# Redesigning a minibinder against SHC-transforming protein 1-like

The target is vertebrate SHC-transforming protein 1-like.

Target sequence: MRPFEDALKQQGVSPPLPDRGGGSPTPPGSSSPPPPPATASSSMEEALRRERWYHGKMSRHDAEQLLQEDGDFLVRESMTSRGQYVLTGLQQQHGKHLLLVDPHGVVRTKDRRFDSVSHLIGYHRDNQLPIISAGSELSLKQPVERQT

Starting binder: MKKLEREVEEFMNARIKHLLILLEEAGNFTFEDAWNYYLFFLEEFAEEKGISERYERRIKRIFRKRMKIEYNEWKKRQ

The predicted pose of the binder on its target:
């Protein structure tokens, strides 16, 4: 067992619940529809392969070598975390990398959820909106297209 | 353990796992940048679950401590 779980138990997690009582919010299967699981991930990969800015599995370092000017971006799949998609782009002459899939398999930014990585990328490009994450901001100005 | 306590534990564990991936895939941010990023999702989770301010503050302290341990271990390996 990891110490994290023990630390939580040791702190006596019997706080006042805000009027929930121990009802059943099991994992949020209640009403906000959770996205489908692995099947949606397979569908998303299939759709991504049609996008020229999607490079498939690629390391952080290889992706950075493809960036030449600010606003260059691509999307890749993590070499080690299947189903995790990483937006890689150049901003202020630094390679920046942002995870696009949250721990529940939802494609999202801080501001909103998206149906797919393609939807997320298209939304930000069409509206000329940057994507913001952990101290980083990426403008999606020039897709770096994979070589055929 | 209560259902909410289990959901809190699962939330933290999933976000720590996500942090480990972020460290591997990005690796060019400060601890405070990572903290502020994940704090946003913790606050969203707490609002969604109706967690009291007192419980939320305790969860934040535990979560921040867990994040710092992982960040420091990752930094030692760099």
């Amino acid at each position: 067992m990891r110490p994290f779980e023990d630390a939580l138990k040791q702190q006596g997690v019997s706080p006042p619940l805000p009027d929930r009582g121990g009802g059943s919010p099991t994992p949020p299967g209640s009403s906000s529809p959770p996205p489908p699981p692995a099947t949606a991930s397979s569908s998303m990969e299939e759709a991504l392969r049609r996008e020229r800015w999607y490079h498939g599995k690629m390391s952080r370092h290889d992706a950075e070598q493809l960036l030449q000017e600010d606003g260059d971006f691509l999307v890749r799949e993590s070499m080690t975390s299947r189903g995790q998609y990483v937006l890689t782009g150049l901003q202020q002459q630094h390679g920046k990398h942002l995870l696009l899939v949250d721990p529940h398999g939802v494609v999202r930014t801080k501001d909103r959820r998206f149906d797919s990585v393609s939807h997320l990328i298209g939304y930000h490009r069409d509206n000329q909106l940057p994507i913001i994450s952990a101290g980083s901001e990426l403008s999606l100005k020039q897709p770096v297209e994979r070589q055929t | 353990m209560k259902k909410l306590e289990r959901e809190v534990e699962e939330f933290m564990n999933a976000r720590i796992k996500h942090l480990l991936i972020l460290l591997e895939e990005a690796g060019n941010f400060t601890f405070e940048d990572a903290w502020n990023y994940y704090l946003f999702f913790l606050e969203e989770f707490a609002e969604e679950k109706g967690i009291s301010e007192r419980y939320e503050r305790r969860i934040k302290r535990i979560f921040r401590k867990r994040m710092k341990i992982e960040y420091n271990e990752w930094k030692k390996r760099q």

All structures and binding outcomes here are computed predictions, with nothing measured at the bench.

## F11Y/A14L/R15A/I59V

The predicted interaction benefits from F11Y/A14L/R15A/I59V, and this candidate becomes the current lead. On binder helix 1, Tyr11 reaches target His104, where phenylalanine had no stable partner, while Leu14 and Ala15 loosen the packing against target Pro103. Val59, on helix 3, stays outside the interface. The binder shifts, and its Glu44 gains a salt bridge to target Arg113. Either new contact could help, but no substitution is tested alone.

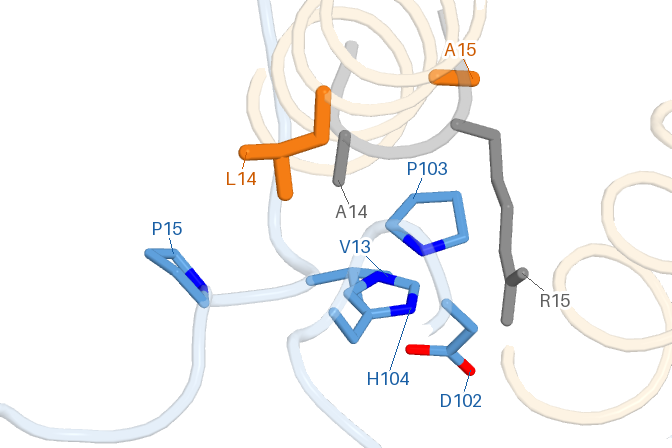
A14L and R15A, with old side chains gray and new ones orange, beside target Asp102, Pro103 and His104 in blue. Each close-up shows one of several predicted models, with close polar atoms joined by dashes; the description keeps to bonds found in a majority of the models.

## E7R/I21A/L22I/E48L

With E7R/I21A/L22I/E48L, the current lead is expected to remain much the better binder. Binder Ala21 only grazes target Ser81 and Leu99, which isoleucine covered, although Ile22 keeps its contact with that leucine. On helix 2, Leu48 gives up a salt bridge to target Arg113, as does binder Glu44. Thinner packing and lost charge pairing probably both contribute.

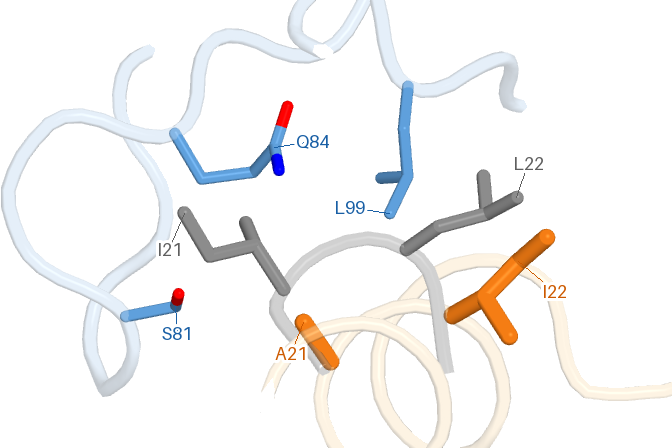
I21A and L22I with target Ser81, Gln84 and Leu99.

## R6I/L14F/R58E

The model suggests that R6I/L14F/R58E lowers affinity. Binder Phe14 skims target Pro103 and loses leucine's light touch on His104, so the larger ring buys no packing. Binder Glu25 also loses its backbone hydrogen bond to target Arg76. The other two substituted positions lie off the interface, though indirect effects remain possible.

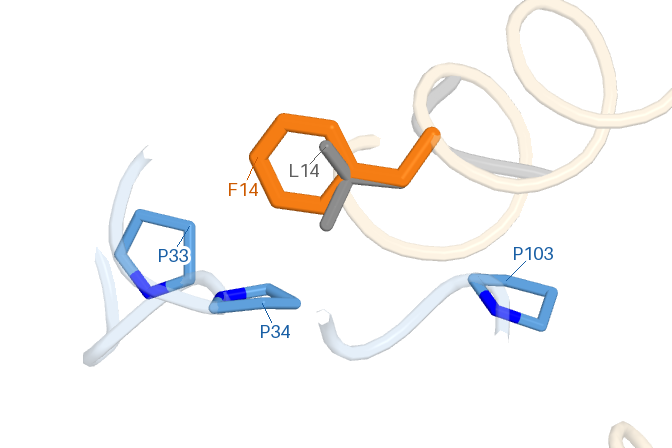
L14F with target Pro103, the old binder superposed on the new pose.

## E7Q/I21M/R58Q

The modelled interaction suffers badly with E7Q/I21M/R58Q. Neither glutamine engages the target. Binder Met21 keeps target Ser81 but trades Leu99 for Gln84, suggesting that a long, flexible chain strays from the hydrophobic surface that branched isoleucine covers.

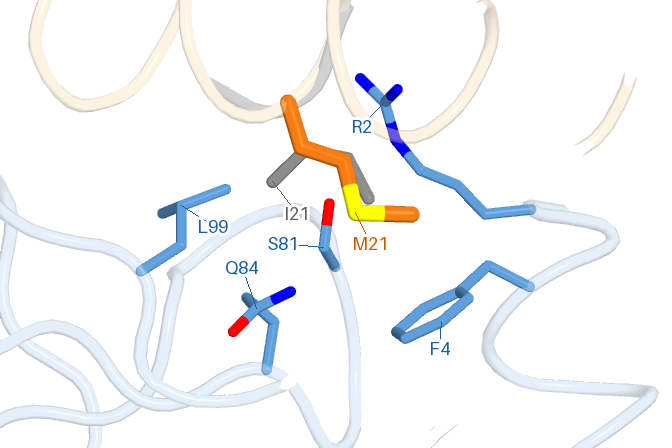
I21M with target Ser81, Gln84 and Leu99.

## E5D/L14I/F41W/E44A

Making E5D/L14I/F41W/E44A leaves the current lead far ahead in predicted binding. Binder Ile14 rests against target Pro103, and Trp41 lies on target Arg108 as phenylalanine did. The conspicuous loss is at binder position 44, where alanine cannot replace glutamate's salt bridges to target Arg108 and Arg113.

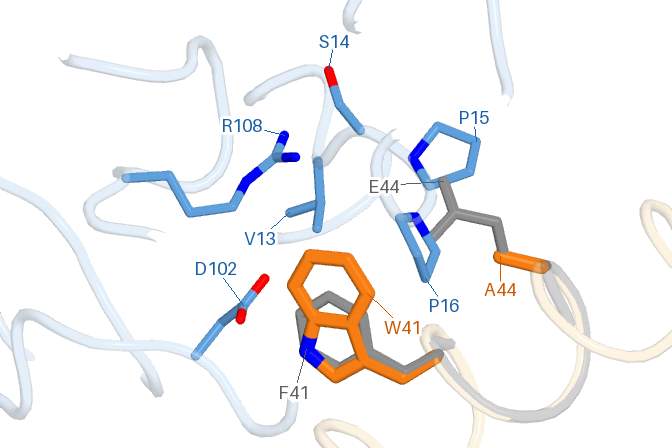
F41W and E44A with target Asp102 and Arg108, the old binder superposed on the new pose.

## E5R/E9A/A26Q/D33F

Computed affinity falls with E5R/E9A/A26Q/D33F. In the binder's loop, Gln26 retains alanine's contacts and adds hydrogen bonds to the backbone of target His97 and Leu99. Binder Arg5 and Ala9 meet the target's N-terminal segment, and Phe33 covers target Ala134 and Gly135. Meanwhile, binder Glu25 switches its backbone hydrogen bond from target Arg76 to Arg60 and stops packing against Ser78. With so much gained, the contacts do not readily explain the decline.

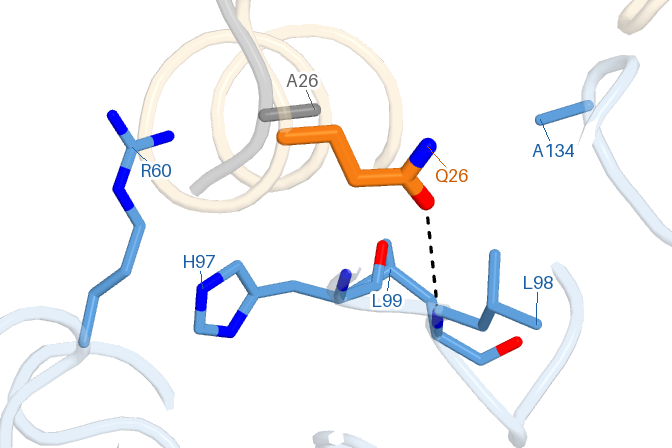
A26Q with target Arg60, His97 and Leu99, the old binder superposed on the new pose.

## E5L/M12H/D33L

The predicted interaction is essentially unaffected by E5L/M12H/D33L, and the current lead stays. Binder positions 5 and 12 have no lasting partner before or after. Leu33 merely brushes target Ala134 and Gly135, where aspartate leaned on Ala134, so a hydrophobic side chain seems to offer little here.

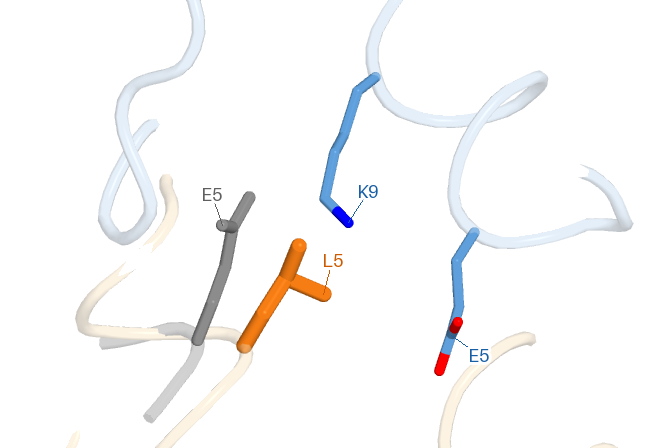
E5L with target Glu5 and Lys9, the old binder superposed on the new pose.

## E5R/E9R/E44K

If E5R/E9R/E44K goes ahead, the current lead is expected to be the stronger binder. The new arginines find no partner, while binder Lys44 replaces the salt bridges to target Arg108 and Arg113 with a positive charge beside Arg108. Repulsion in place of attraction is a plausible cause.

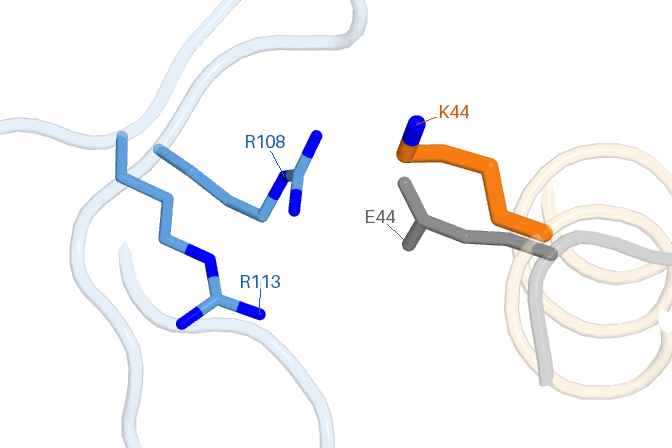
E44K with target Arg108 and Arg113.

## E9D/E10P/L14Y

The model puts affinity far lower after E9D/E10P/L14Y. It cannot place this candidate reliably, so we cannot tell whether binder Tyr14 keeps leucine's glancing contacts with target Pro103 and His104. Binder Pro10 is a suspect, since proline lacks the amide hydrogen needed within a helix.

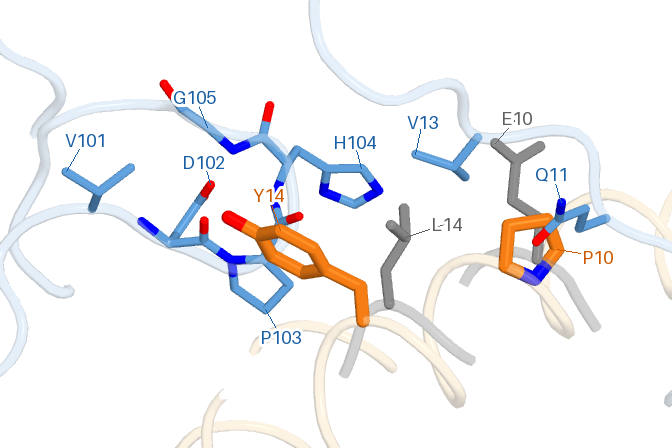
L14Y and E10P with target Pro103 and His104, the variant superposed on the earlier design's pose.

## R6K/E9P/E25H/Y55H

The computed interaction suffers heavily with R6K/E9P/E25H/Y55H, and again no trustworthy pose emerges. In the current lead, Glu25 forms a salt bridge with target Arg76, hydrogen-bonds to Ser78 and nestles against Val86 and Leu99. Histidine removes that negative charge, while Pro9 may distort binder helix 1.

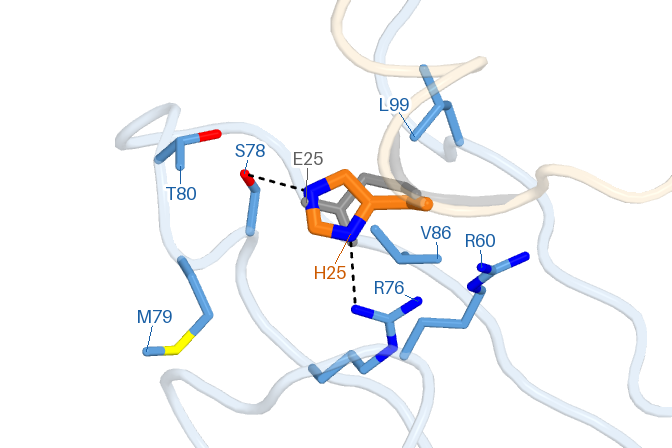
E25H with target Arg76, Ser78, Val86 and Leu99.

## E5L/E7T/I62W

With E5L/E7T/I62W, the current lead is roughly matched in predicted binding and is retained. Two previously unengaged binder positions now meet the target's N-terminal segment: Leu5 touches target Leu8, and Trp62 lies against target Pro3, Phe4 and Ala7. This extra hydrophobic contact brings no evident return.

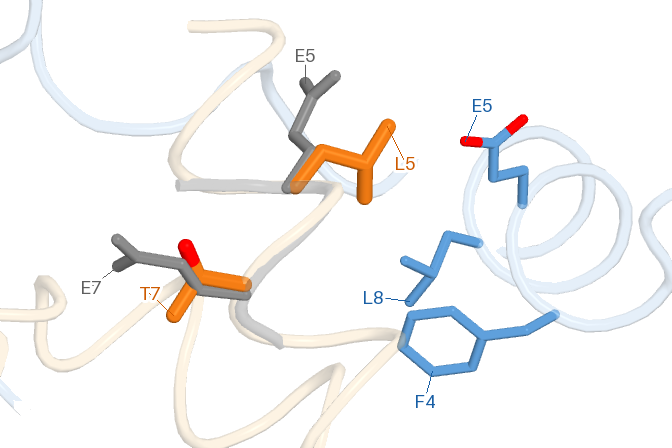
E5L and E7T with target Phe4, Glu5 and Leu8, the old binder superposed on the new pose.

## E10K/I21N/F40Q/F45W

The model suggests that E10K/I21N/F40Q/F45W leaves affinity much lower. Binder Asn21 keeps isoleucine's partners and adds a hydrogen bond to target Ser78, but puts a polar amide by Leu99. On helix 2, Gln40 largely loses phenylalanine's contact with target Lys110, and Trp45 scarcely reaches target His104. The loss of nonpolar packing may outweigh the new bond.

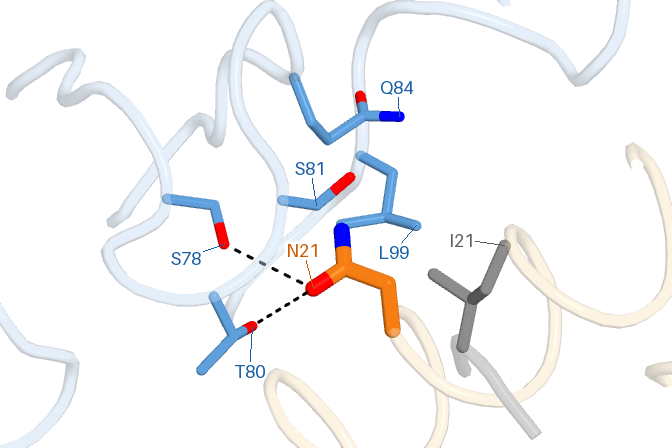
I21N with target Ser78, Ser81 and Leu99.

## E9S/L23F/E25Y/F45L

The predicted interaction deteriorates sharply with E9S/L23F/E25Y/F45L, leaving no dependable pose to inspect. Binder Leu23 had only grazed target Arg60, and positions 9 and 45 had no stable contacts. That points tentatively to binder Tyr25, a bulky, neutral replacement for the acid paired with target Arg76.

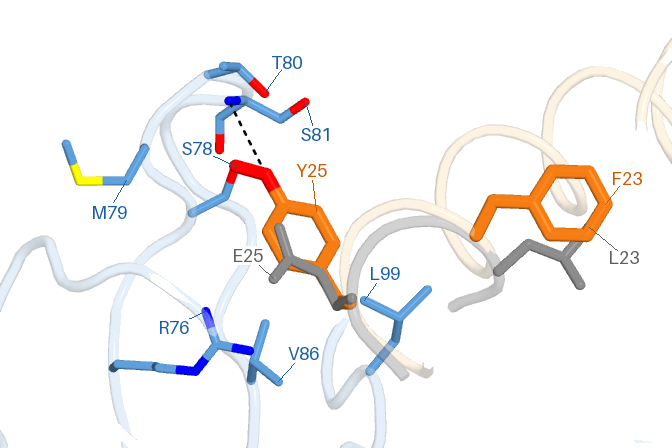
E25Y and L23F with target Arg76, Ser78 and Val86.

## I21V/A26Q/G27P

With I21V/A26Q/G27P, the current lead is outperformed in predicted binding, and this candidate takes its place. Binder Val21 keeps target Ser81 and Leu99 while adding Gln84. In the loop, Gln26 exchanges alanine's contacts for a hydrogen bond to the backbone of target His97, and Pro27 settles against target Arg60, which glycine hardly reached. Binder Tyr11, Leu14 and Tyr38 close onto target Pro103, although binder Glu25 loses target Ser78 and its backbone bond to Arg76. Proline may stiffen the loop usefully, but the credit cannot be divided, and A26Q also appeared in an unsuccessful candidate.

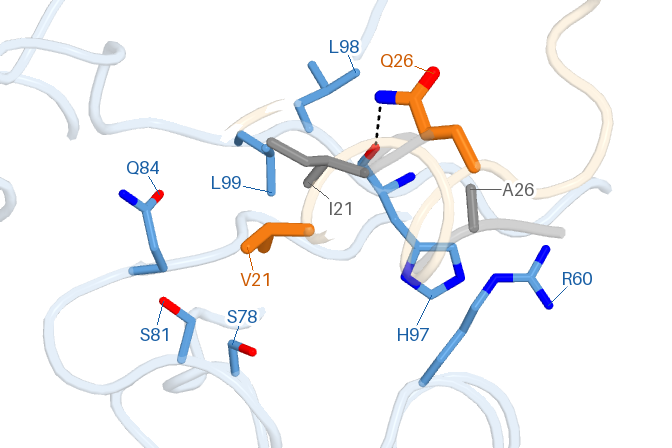
I21V and A26Q with target Ser81, Gln84, His97 and Leu99.

## L14I/E24D/Q26E

Modelled affinity drops steeply with L14I/E24D/Q26E. Binder Glu26 loses the hydrogen bond to the backbone of target His97, perhaps because a carboxylate cannot donate one as glutamine can. The shorter binder Asp24 no longer reaches target Thr80. Binder Ile14 still meets target Pro103, but Tyr11 slips off that proline, so the damage may be distributed.

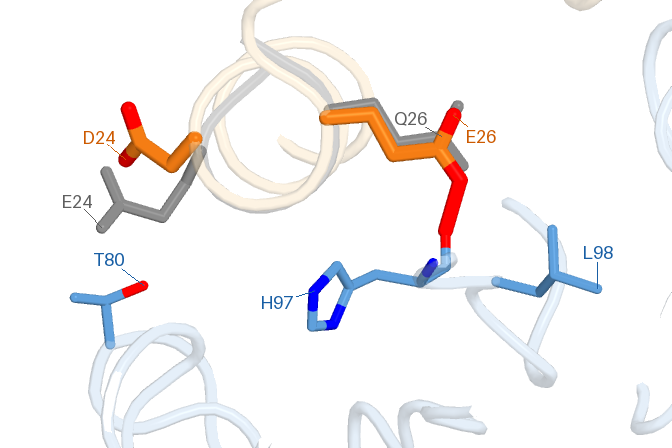
Q26E and E24D with target Thr80, His97 and Leu98.

## K3G/F41H/F45Y

The predicted interaction suffers with K3G/F41H/F45Y, so the current lead stands. Binder His41 and Tyr45 retain the phenylalanines' respective partners, target Arg108 and His104, while binder His18 loses target Leu99. More polar rings, or a helix loosened by Gly3, could be responsible, but the contacts do not settle it.

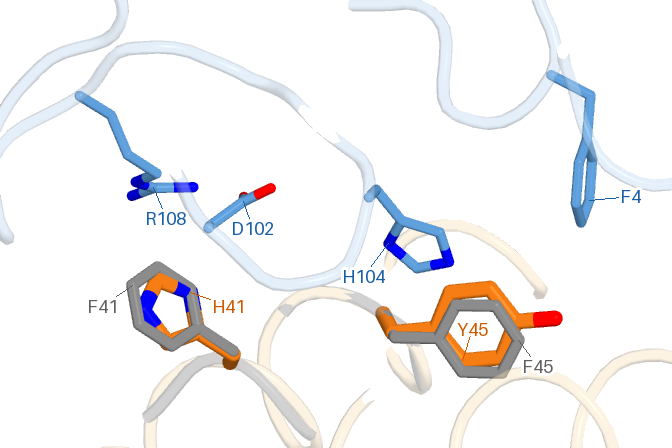
F41H and F45Y with target His104 and Arg108, the old binder superposed on the new pose.

## F11Y/A14L/R15A/I21V/A26Q/G27P/I59V together

The best design overall combines F11Y/A14L/R15A/I59V with I21V/A26Q/G27P. Its interface is confidently modelled, and it is predicted to bind far better than the starting binder.

Final binder: MKKLEREVEEYMNLAIKHLLVLLEEQPNFTFEDAWNYYLFFLEEFAEEKGISERYERRVKRIFRKRMKIEYNEWKKRQ

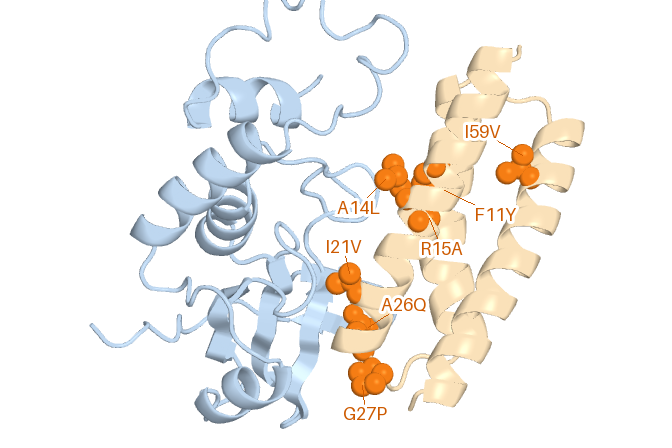
The final complex, target pale blue and binder pale orange, with side chains that differ from the start as orange spheres.

## What this target wants

Because substitutions came in groups, the preferences at individual positions are inferences. Along binder helix 1, the predictions favor Tyr11, Leu14 and Ala15 around target Pro103, with His18 hydrogen-bonded to the backbone of target Val101. Target Leu99 suits binder Leu22 and a branched hydrophobic residue, valine or isoleucine, at position 21. In the binder's loop, they favor neutral Gln26 by target His97 and Pro27 against target Arg60.

They also favor binder acids opposite target arginines: Glu25 with Arg76, Glu44 with Arg108 and Arg113, and Glu48 with Arg113. On binder helix 2, aromatic Tyr38, Phe40, Phe41 and Phe45 cover target Pro103, Lys110, Arg108 and His104, respectively.

The predictions argue against removing those acids, putting proline inside helix 1, or placing alanine, methionine or asparagine at binder position 21. Candidates with Glu26, or with isoleucine or an aromatic residue at position 14, also fare poorly, and those reaching for the target's N-terminal segment show no predicted gain.